User: Which surface of the target does this minibinder cover?

Model: It covers an exposed strand edge, the start of a nearby helix and the adjoining loops on the FDX-ACB domain of the phenylalanine--tRNA ligase beta subunit from Buchnera aphidicola subsp. Baizongia pistaciae. Every structure and binding outcome here is a prediction from a modeled interface, not a measurement.

User: The target sequence is: SLYPRCSRDISIIVNDSIAADEILKVSKNVFLDKIVEVKLFDVFYGKNVGLNKKSLSLRFIFGSSKRTLSEEIISNCLNECIRILQEKFNAILR

The 83-residue starting binder is: NRKFVFLARTGDEYILYFIELGDDGDVSVRIRIDRGKSEEEMKEKARKYQKNSEPNPELAEKILKKLARNYEGDFEIIYVERR

The two are predicted to dock like this:
Amino acid sequence: SLYPRCSRDISIIVNDSIAADEILKVSKNVFLDKIVEVKLFDVFYGKNVGLNKKSLSLRFIFGSSKRTLSEEIISNCLNECIRILQEKFNAILR
Amino acid sequence: NRKFVFLARTGDEYILYFIELGDDGDVSVRIRIDRGKSEEEMKEKARKYQKNSEPNPELAEKILKKLARNYEGDFEIIYVERR
């Protein structure tokens, strides 16, 4: 890309029955012109996460072929992605 | 903590799993994930981690069942010869 990319990391707790690939697909498709990629880089199971649940750590890579994205735009995109994940998968932000 | 490393192939990607099990009275599993398209590069990363990890085929199978729930397709474990 001709323009710099930025990344933001979040961690969410979801039911273990939900495939991480489904979450990645939904997340990437929220803003196709601003989200280059969403990567799963950490999965955690443990007592603090809850029975039948898992923690997924996601790295959002933001970029545009047209311009450098402002911090405000990136934050708004990420917040909307989080809201969608909460609605669709009952995700809990850690 | 007990540490393991597995390399898997799914489609046209190679996925390296760095796994750590808790042993302080809580049962926990942490799985760090790295992806790449080069089998040789990913094998080299695995070998570096193997110095602090152990082989355990029975435990590996249990961990793989949990990992499989995170992917829509099948994946295949690749043997990485220890040096």
């Amino acid at each position: 890309s001709l323009y710099p990319r930025c990344s933001r990391d979040i961690s969410i707790i979801v039911n273990d029955s939900i495939a991480a690939d489904e979450i990645l697909k939904v997340s990437k498709n929220v803003f196709l012109d601003k989200i280059v990629e969403v990567k799963l880089f950490d999965v955690f199971y443990g007592k603090n996460v809850g029975l039948n649940k898992k923690s997924l750590s996601l790295r959002f890579i933001f970029g545009s072929s047209k311009r450098t994205l402002s911090e405000e735009i990136i934050s708004n995109c990420l917040n909307e992605c989080i809201r969608i994940l909460q609605e669709k998968f009952n995700a809990i932000l850690r | 903590n007990r540490k393991f490393v597995f390399l898997a192939r799914t489609g046209d990607e190679y996925i390296l799993y760095f796994i750590e099990l808790g042993d302080d009275g809580d049962v926990s599993v942490r799985i760090r994930i790295d992806r790449g398209k080069s089998e040789e590069e990913m094998k080299e990363k695995a070998r570096k981690y193997q110095k602090n990890s152990e082989p355990n085929p029975e435990l590996a199978e249990k961990i793989l069942k949990k990992l499989a729930r995170n992917y829509e397709g099948d994946f295949e474990i690749i043997y990485v010869e220890r040096r």

How do they fit together?

Model: The binder's third strand pairs with the target's, its residues 29, 31 and 33 making backbone hydrogen bonds to target Tyr45, Val43 and Phe41. The end of its second helix and the following loop meet target Asp16, Ala20 and Asp21. Mutations always refer to the binder, and each variant is built on the current lead, initially the starting design.

User: The first variant combines Arg30 to Tyr, Ile31 to Lys, Arg35 to Lys and Glu72 to Asp. Arg30 forms a salt bridge with target Asp42, Ile31 lies against target Val43, Arg35 grazes target Leu40, and Glu72 meets target Asp21. Does this make the binder stickier?

Model: No, it is predicted to be far less sticky, and no reliable complex emerges. Losing the salt bridge and putting a charge beside a hydrophobic valine are both plausible causes.

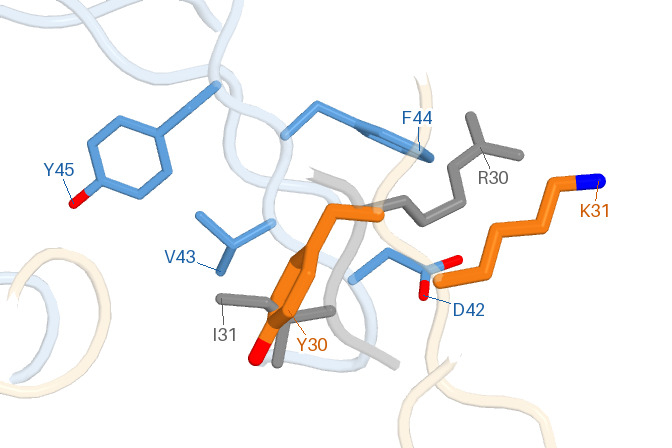
Arg30 to Tyr and Ile31 to Lys near target Asp42, Val43, Phe44 and Tyr45, with old side chains gray, new ones orange and target residues blue. Each close-up shows one of several predicted models, with close polar atoms joined by dashes; some don't hold up in repeat predictions, and the text doesn't count them.

User: Next come Val27 to His, Ser28 to Val, Arg32 to Trp and Ile33 to Asp. Val27 and Arg32 only skim the target, Ser28 rests on target Phe44, and Ile33 on target Leu40 and Phe41. Is the binder likely to be stickier?

Model: No, likely far less sticky, with no dependable placement. Aspartate suits hydrophobic neighbors poorly and is a weak strand former, though the other mutations may contribute.

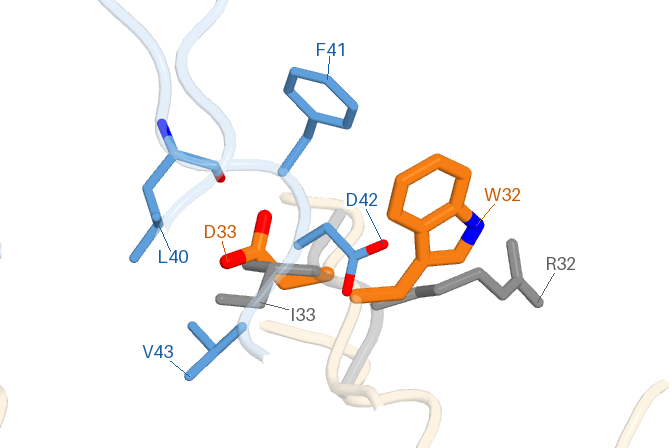
Ile33 to Asp and Arg32 to Trp, laid onto the earlier pose, near target Leu40, Phe41, Asp42 and Val43.

User: Take Arg30 to Ala, Ile31 to Leu, Arg69 to Glu and Glu72 to Lys. These positions meet target Asp42, Val43, Asp16 and Asp21 respectively, both arginines through salt bridges. Does this variant bind more tightly?

Model: No, far less tightly by prediction, and how it would dock is unclear. Neither salt bridge can survive, and Glu69 may repel target Asp16.

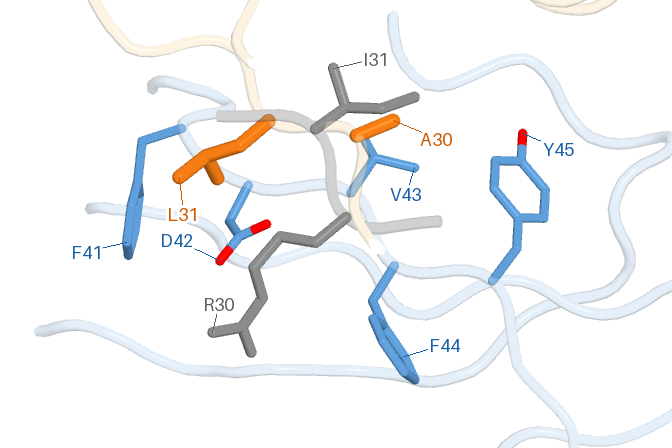
Ile31 to Leu and Arg30 to Ala, laid onto the earlier pose, near target Phe41 through Tyr45.

User: Glu13, on the binder's second strand, has no lasting contact with the target. Is Glu13 to Asn an improvement?

Model: Yes, a predicted improvement, and it becomes the current lead. Asn13 also stays clear of the target, so contacts do not explain the gain.

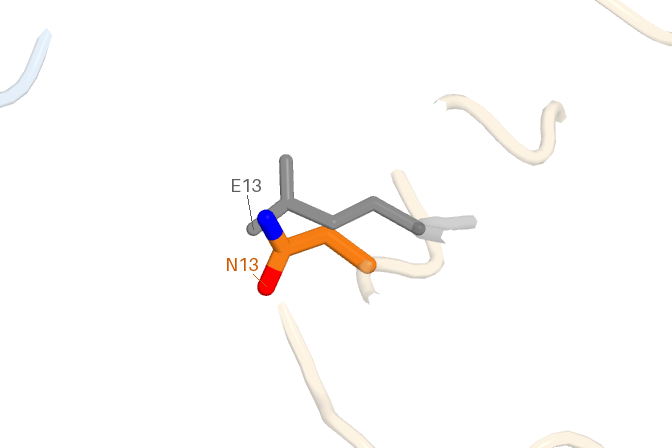
Glu13 to Asn, with no target residue close enough to draw.

User: Val29 pairs with the backbone of target Tyr45 and leans against that residue. Should Val29 to Ile be considered a gain of binding?

Model: No, the prediction is about neutral, so the current lead stays. Ile29 makes the same contacts, probably because both side chains are hydrophobic, beta-branched and comfortable in a strand.

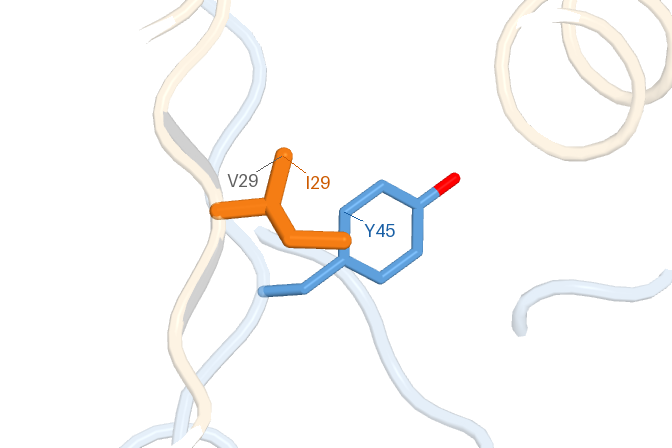
Val29 to Ile beside target Tyr45.

User: Now Val29 to Ile joins Val27 to Glu, Ile33 to Val and Glu72 to Thr. Val27 brushes target Tyr45, Ile33 rests on target Leu40 and Phe41, and Glu72 now only grazes target Asp21. Does this make the binder stickier?

Model: Yes, stickier in the model, and all four mutations enter the current lead. The strand contacts persist, while Thr72 hydrogen bonds to target Asp21 through both backbone and side chain. A small hydroxyl plausibly suits that carboxylate better than another acid, although no variant tests this alone.

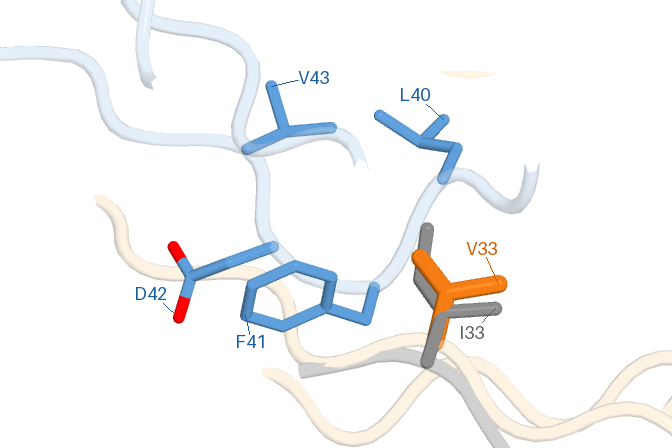
Ile33 to Val near target Leu40, Phe41, Asp42 and Val43.

User: Consider Ile31 to Tyr, Arg69 to Lys, Tyr71 to Leu and Thr72 to Phe. Ile31 sits against target Val43, Arg69 pairs with target Asp16, and Tyr71 and Thr72 touch target Asp21. Is a stickier binder likely?

Model: No, likely a far less sticky one. Tyr31 reaches target Tyr45, Leu71 meets target Ala20 and Val43, and Phe72 extends to target Leu24 and Leu40. However, the salt bridge to target Asp16 and the hydrogen bonds from position 72 disappear. The added hydrophobic contact apparently fails to compensate.

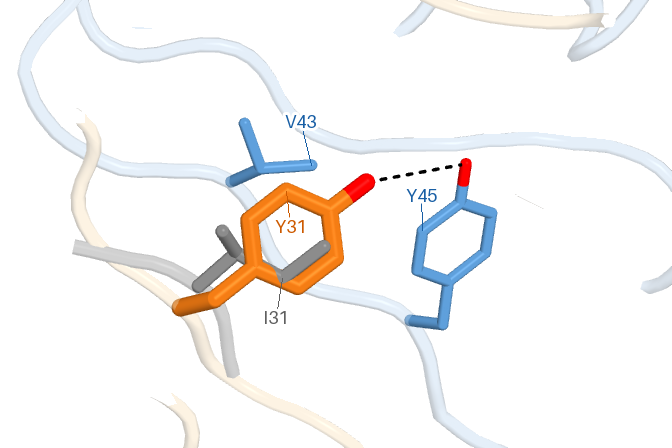
Ile31 to Tyr beside target Val43 and Tyr45.

User: Another variant has Ser28 to Met, Ile29 to Trp, Arg30 to Met and Ile31 to Arg. These residues meet target Phe44, Tyr45, Asp42 and Val43, in that order. Does it bind more tightly than the current lead?

Model: No, it is expected to bind less tightly. The strand slips by one residue, so Met28 pairs with target Tyr45 and Met30 with target Val43, while Trp29 lies on target Phe44 and Arg31 hardly engages. The shift probably costs binding because the Arg30 salt bridge is gone and Val33 loses target Phe41.

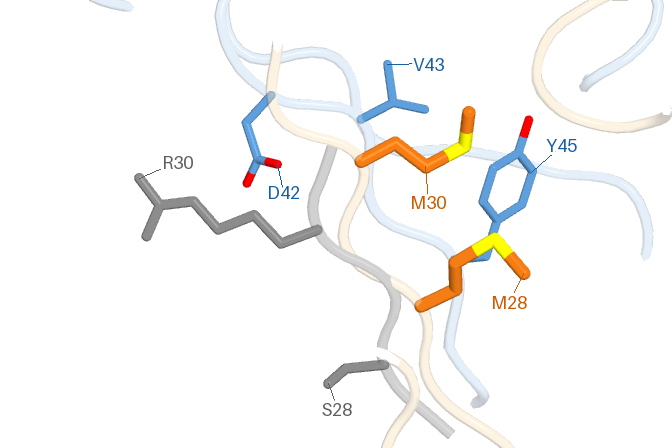
Arg30 to Met and Ser28 to Met near target Asp42, Val43 and Tyr45, with the old binder laid onto the new pose.

User: Asn70 ends the second helix, bonding to the backbone of target Ala20 and Asp21 and to target Lys54. Does Asn70 to Leu represent an improvement?

Model: No, predicted binding is neither better nor worse, so Asn70 stays. Leu70 keeps the backbone bonds and trades the hydrogen bond to target Lys54 for packing against that residue and target Val43, seemingly an even exchange.

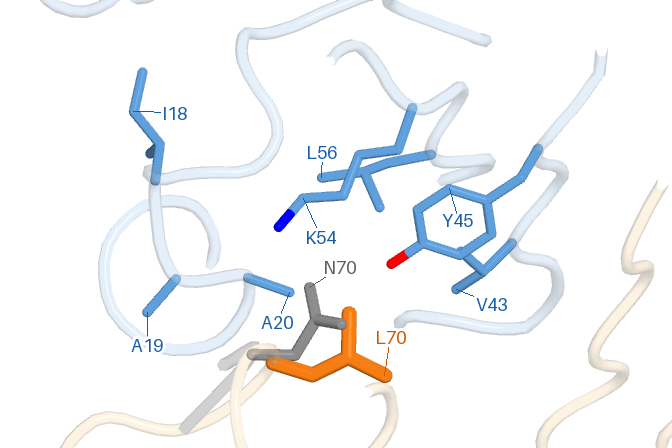
Asn70 to Leu among target residues including Ala20, Val43, Tyr45 and Lys54.

User: What about Arg30 to Lys, Val33 to Ala, Arg35 to Asp and Tyr71 to Ala? Arg30 pairs with target Asp42, Val33 covers target Leu40 and Phe41, Arg35 has no regular partner, and Tyr71 touches target Asp21. Is that a gain of binding?

Model: No, it loses binding in the prediction. Lys30 misses the salt bridge despite its charge, Ala33 keeps only its backbone bond, and Ala71 scarcely reaches target Asp21. Asp35 gains a salt bridge to target Lys39, which seems too little to offset those losses.

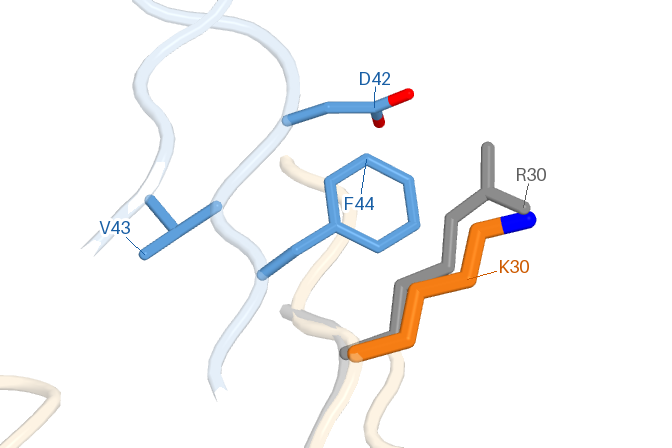
Arg30 to Lys near target Asp42, Val43 and Phe44.

User: Then come Ile29 to Asn, Arg30 to Phe and Tyr71 to Phe, at positions touching target Tyr45, Asp42 and Asp21 respectively. Do they make the binder stickier?

Model: No, far less sticky in the model. Phe71 still touches target Asp21, but the strand slips again, with Asn29 on target Phe44 and Phe30 paired to target Val43. This suggests that hydrophobic residues at 29 and 31, flanking Arg30, help set the alignment.

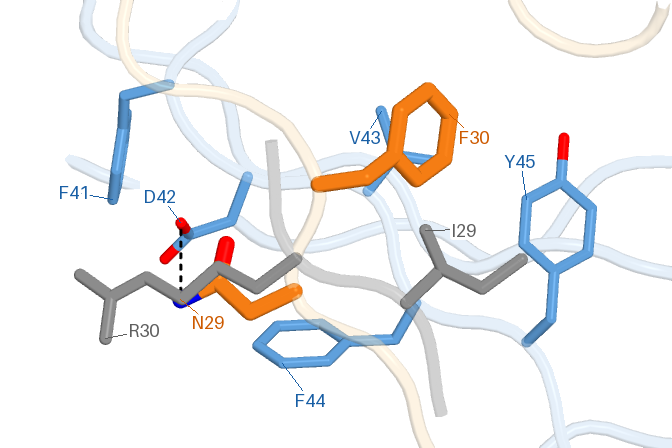
Arg30 to Phe and Ile29 to Asn near target Phe41 through Tyr45, with the old binder laid onto the new pose.

User: Tyr71 rests against target Asp21. Is Tyr71 to Asn alone likely to make the binder stickier?

Model: No, binding is likely unchanged, and the current lead stands. Asn71 only skims target Ala20 and Asp21. Binder Asn70 and Thr72 lose backbone bonds to target Asp21, while Arg69 gains one to target Ala20. The ring appears dispensable, perhaps because the loop can readjust.

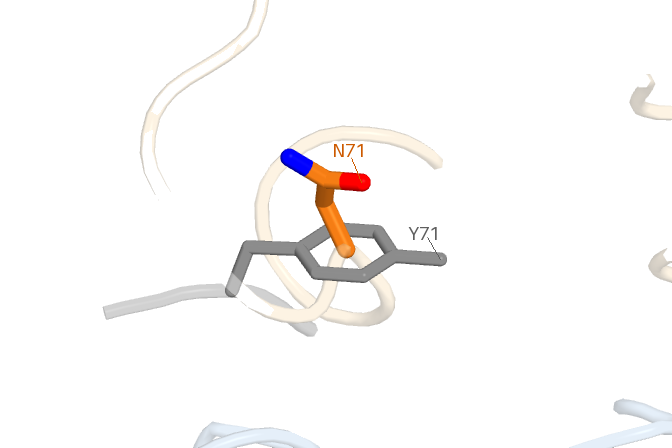
Tyr71 to Asn, with the old binder laid onto the new pose and no target residue close enough to draw.

User: Ile31 pairs with target Val43 and nestles against it. With only Ile31 to Arg, does the binder hold more tightly?

Model: No, far less tightly according to the prediction, which finds no convincing arrangement. This isolates position 31: a long, charged side chain probably cannot replace hydrophobic packing in the middle of the paired strand.

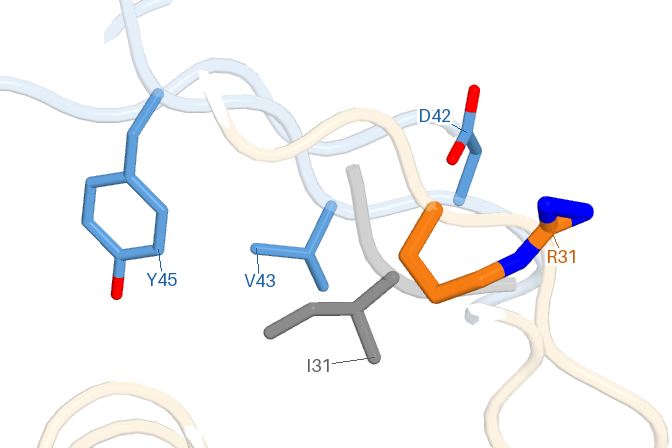
Ile31 to Arg near target Asp42, Val43 and Tyr45.

User: Next are Ile15 to Val, Arg35 to Val and Arg69 to Lys. Ile15 and Arg35 make no persistent target contact, while Arg69 forms the salt bridge with target Asp16. Is this an improvement?

Model: Yes, a computed improvement, and the current lead takes all three. Lys69 keeps the salt bridge, and neither valine engages the target. Binder Ile31 gains packing against target Tyr45, and Lys66 adds a backbone hydrogen bond to it. The binder may sit more snugly, but no single mutation can be credited.

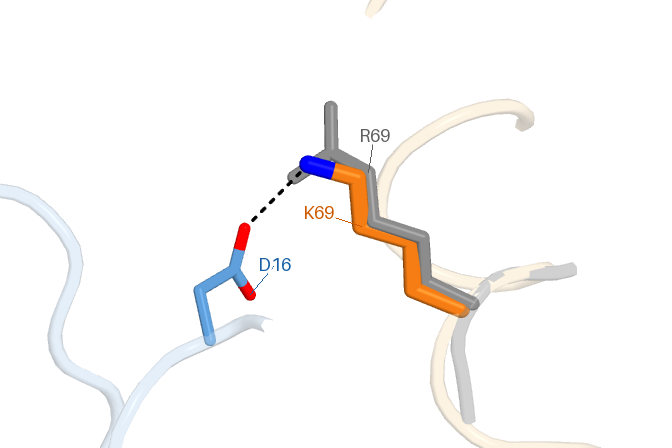
Arg69 to Lys beside target Asp16.

User: Should Ser28 to Asn, Arg32 to Met and Lys66 to Asp together count as a gain? Ser28 touches target Phe44, Arg32 skims target Phe41 and Asp42, and Lys66 lies against target Tyr45.

Model: No, the variant is predicted to lose binding. Asn28 leaves target Phe44 for the backbone of target Lys47, while Met32 and Asp66 keep their predecessors' contacts. The lost packing may matter, as may removing positive charge near the target's aspartates.

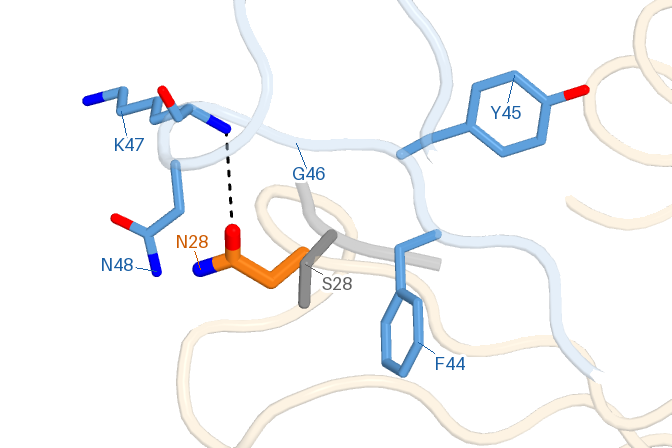
Ser28 to Asn near target Phe44 through Asn48.

User: Lys69, in the second helix, pairs with target Asp16. Does Lys69 to Pro make the binder stickier?

Model: No, the model makes it far less sticky. Pro69 only grazes target Asp16, Ile18 and Ala19. Proline has neither a charge nor a backbone NH, so it probably disturbs the helix end besides removing the salt bridge.

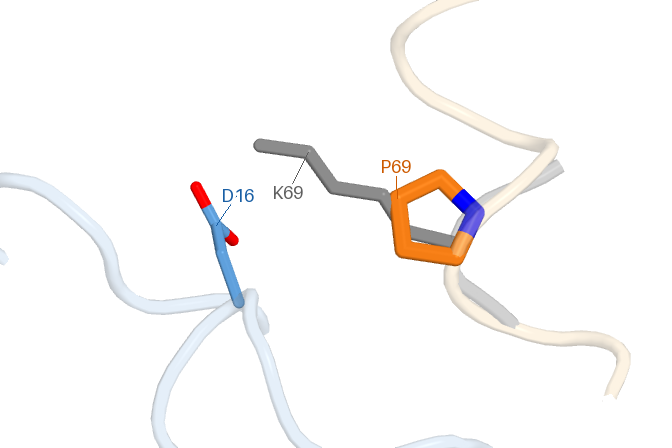
Lys69 to Pro beside target Asp16.

User: Consider Arg30 to Phe, Asn70 to Tyr and Tyr71 to Gln. Arg30 pairs with target Asp42, Asn70 bonds to target Ala20, Asp21, Tyr45 and Lys54, and Tyr71 touches target Asp21. Is this likely to be stickier?

Model: No, likely far less sticky. Phe30 keeps target Phe44 but cannot form the salt bridge. Tyr70 lies against target Ala20 and Val43 without any of asparagine's hydrogen bonds, and Gln71 hardly reaches target Asp21. Since leucine is tolerated at 70, the ring may be too bulky, though the mutations cannot be separated.

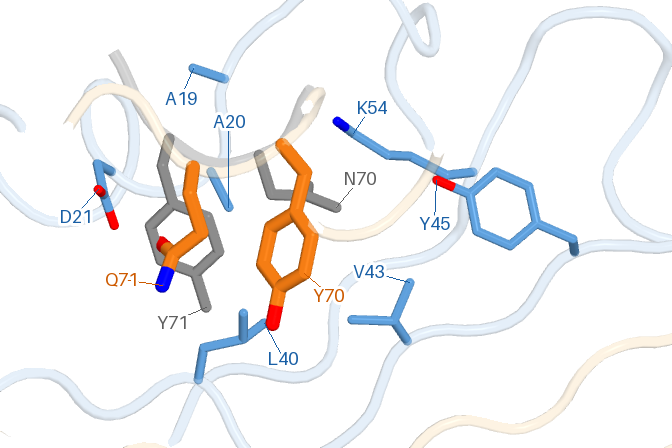
Asn70 to Tyr and Tyr71 to Gln near target residues including Ala20, Asp21, Val43, Tyr45 and Lys54.

User: Val33 covers target Leu40 and Phe41 and bonds to the latter's backbone. Does the Val33 to Met variant bind more tightly?

Model: No, about as tightly by prediction, so Val33 stays. Met33 extends to target Asp42 and Val43, but its backbone bond is lost, as is binder Ile31's packing against target Val43 and Tyr45. The changes seem to cancel.

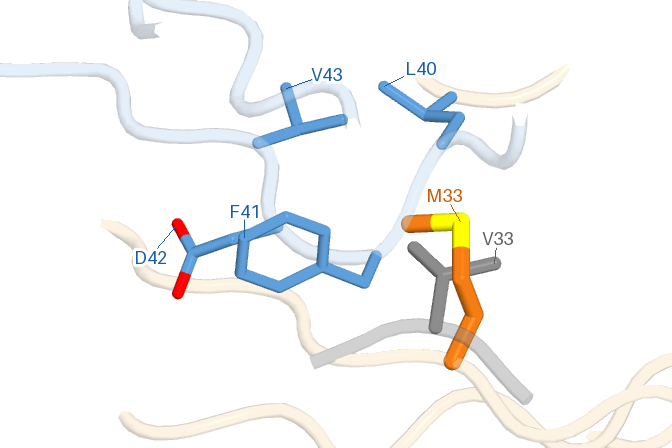
Val33 to Met near target Leu40, Phe41, Asp42 and Val43.

User: Which design is best overall?

Model: The current lead, which carries Glu13 to Asn, Ile15 to Val, Val27 to Glu, Val29 to Ile, Ile33 to Val, Arg35 to Val, Arg69 to Lys and Glu72 to Thr. It is predicted to bind far better than the start, with a confidently modeled interface.

Its sequence is: NRKFVFLARTGDNYVLYFIELGDDGDESIRIRVDVGKSEEEMKEKARKYQKNSEPNPELAEKILKKLAKNYTGDFEIIYVERR

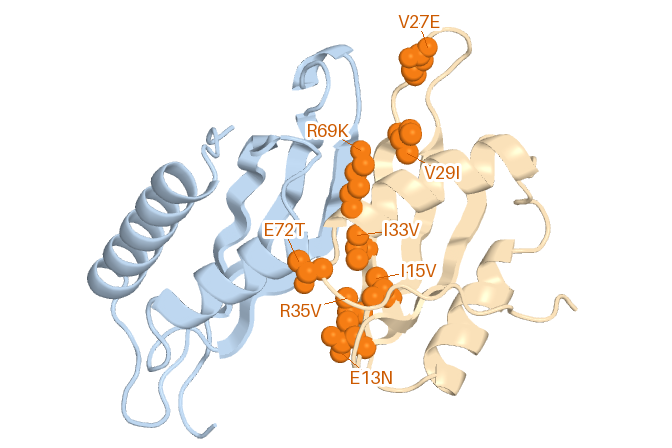
The whole final complex, with the target pale blue, the binder pale orange and side chains that differ from the start as orange spheres.

User: What does this target want from a binder?

Model: The predictions favor a strand paired with target Phe41, Val43 and Tyr45, presenting valine or isoleucine at binder position 29, isoleucine at 31, and a medium-sized hydrophobic residue at 33. They also favor Ser28 and Arg30 against target Phe44, with the arginine reaching target Asp42. Every variant replacing Arg30 fares worse, though always alongside other mutations.

At the helix end, they favor Lys66 against target Tyr45, lysine or arginine at 69 for target Asp16, and asparagine or leucine at 70, bonded to the backbone of target Ala20 and Asp21. Position 71 tolerates asparagine as well as tyrosine, and threonine at 72 appears to suit target Asp21.

They argue most directly against arginine at 31 and proline at 69. Less certainly, they disfavor charge at 33, aromatic rings at 70 or 72, and strand mutations that shift the pairing.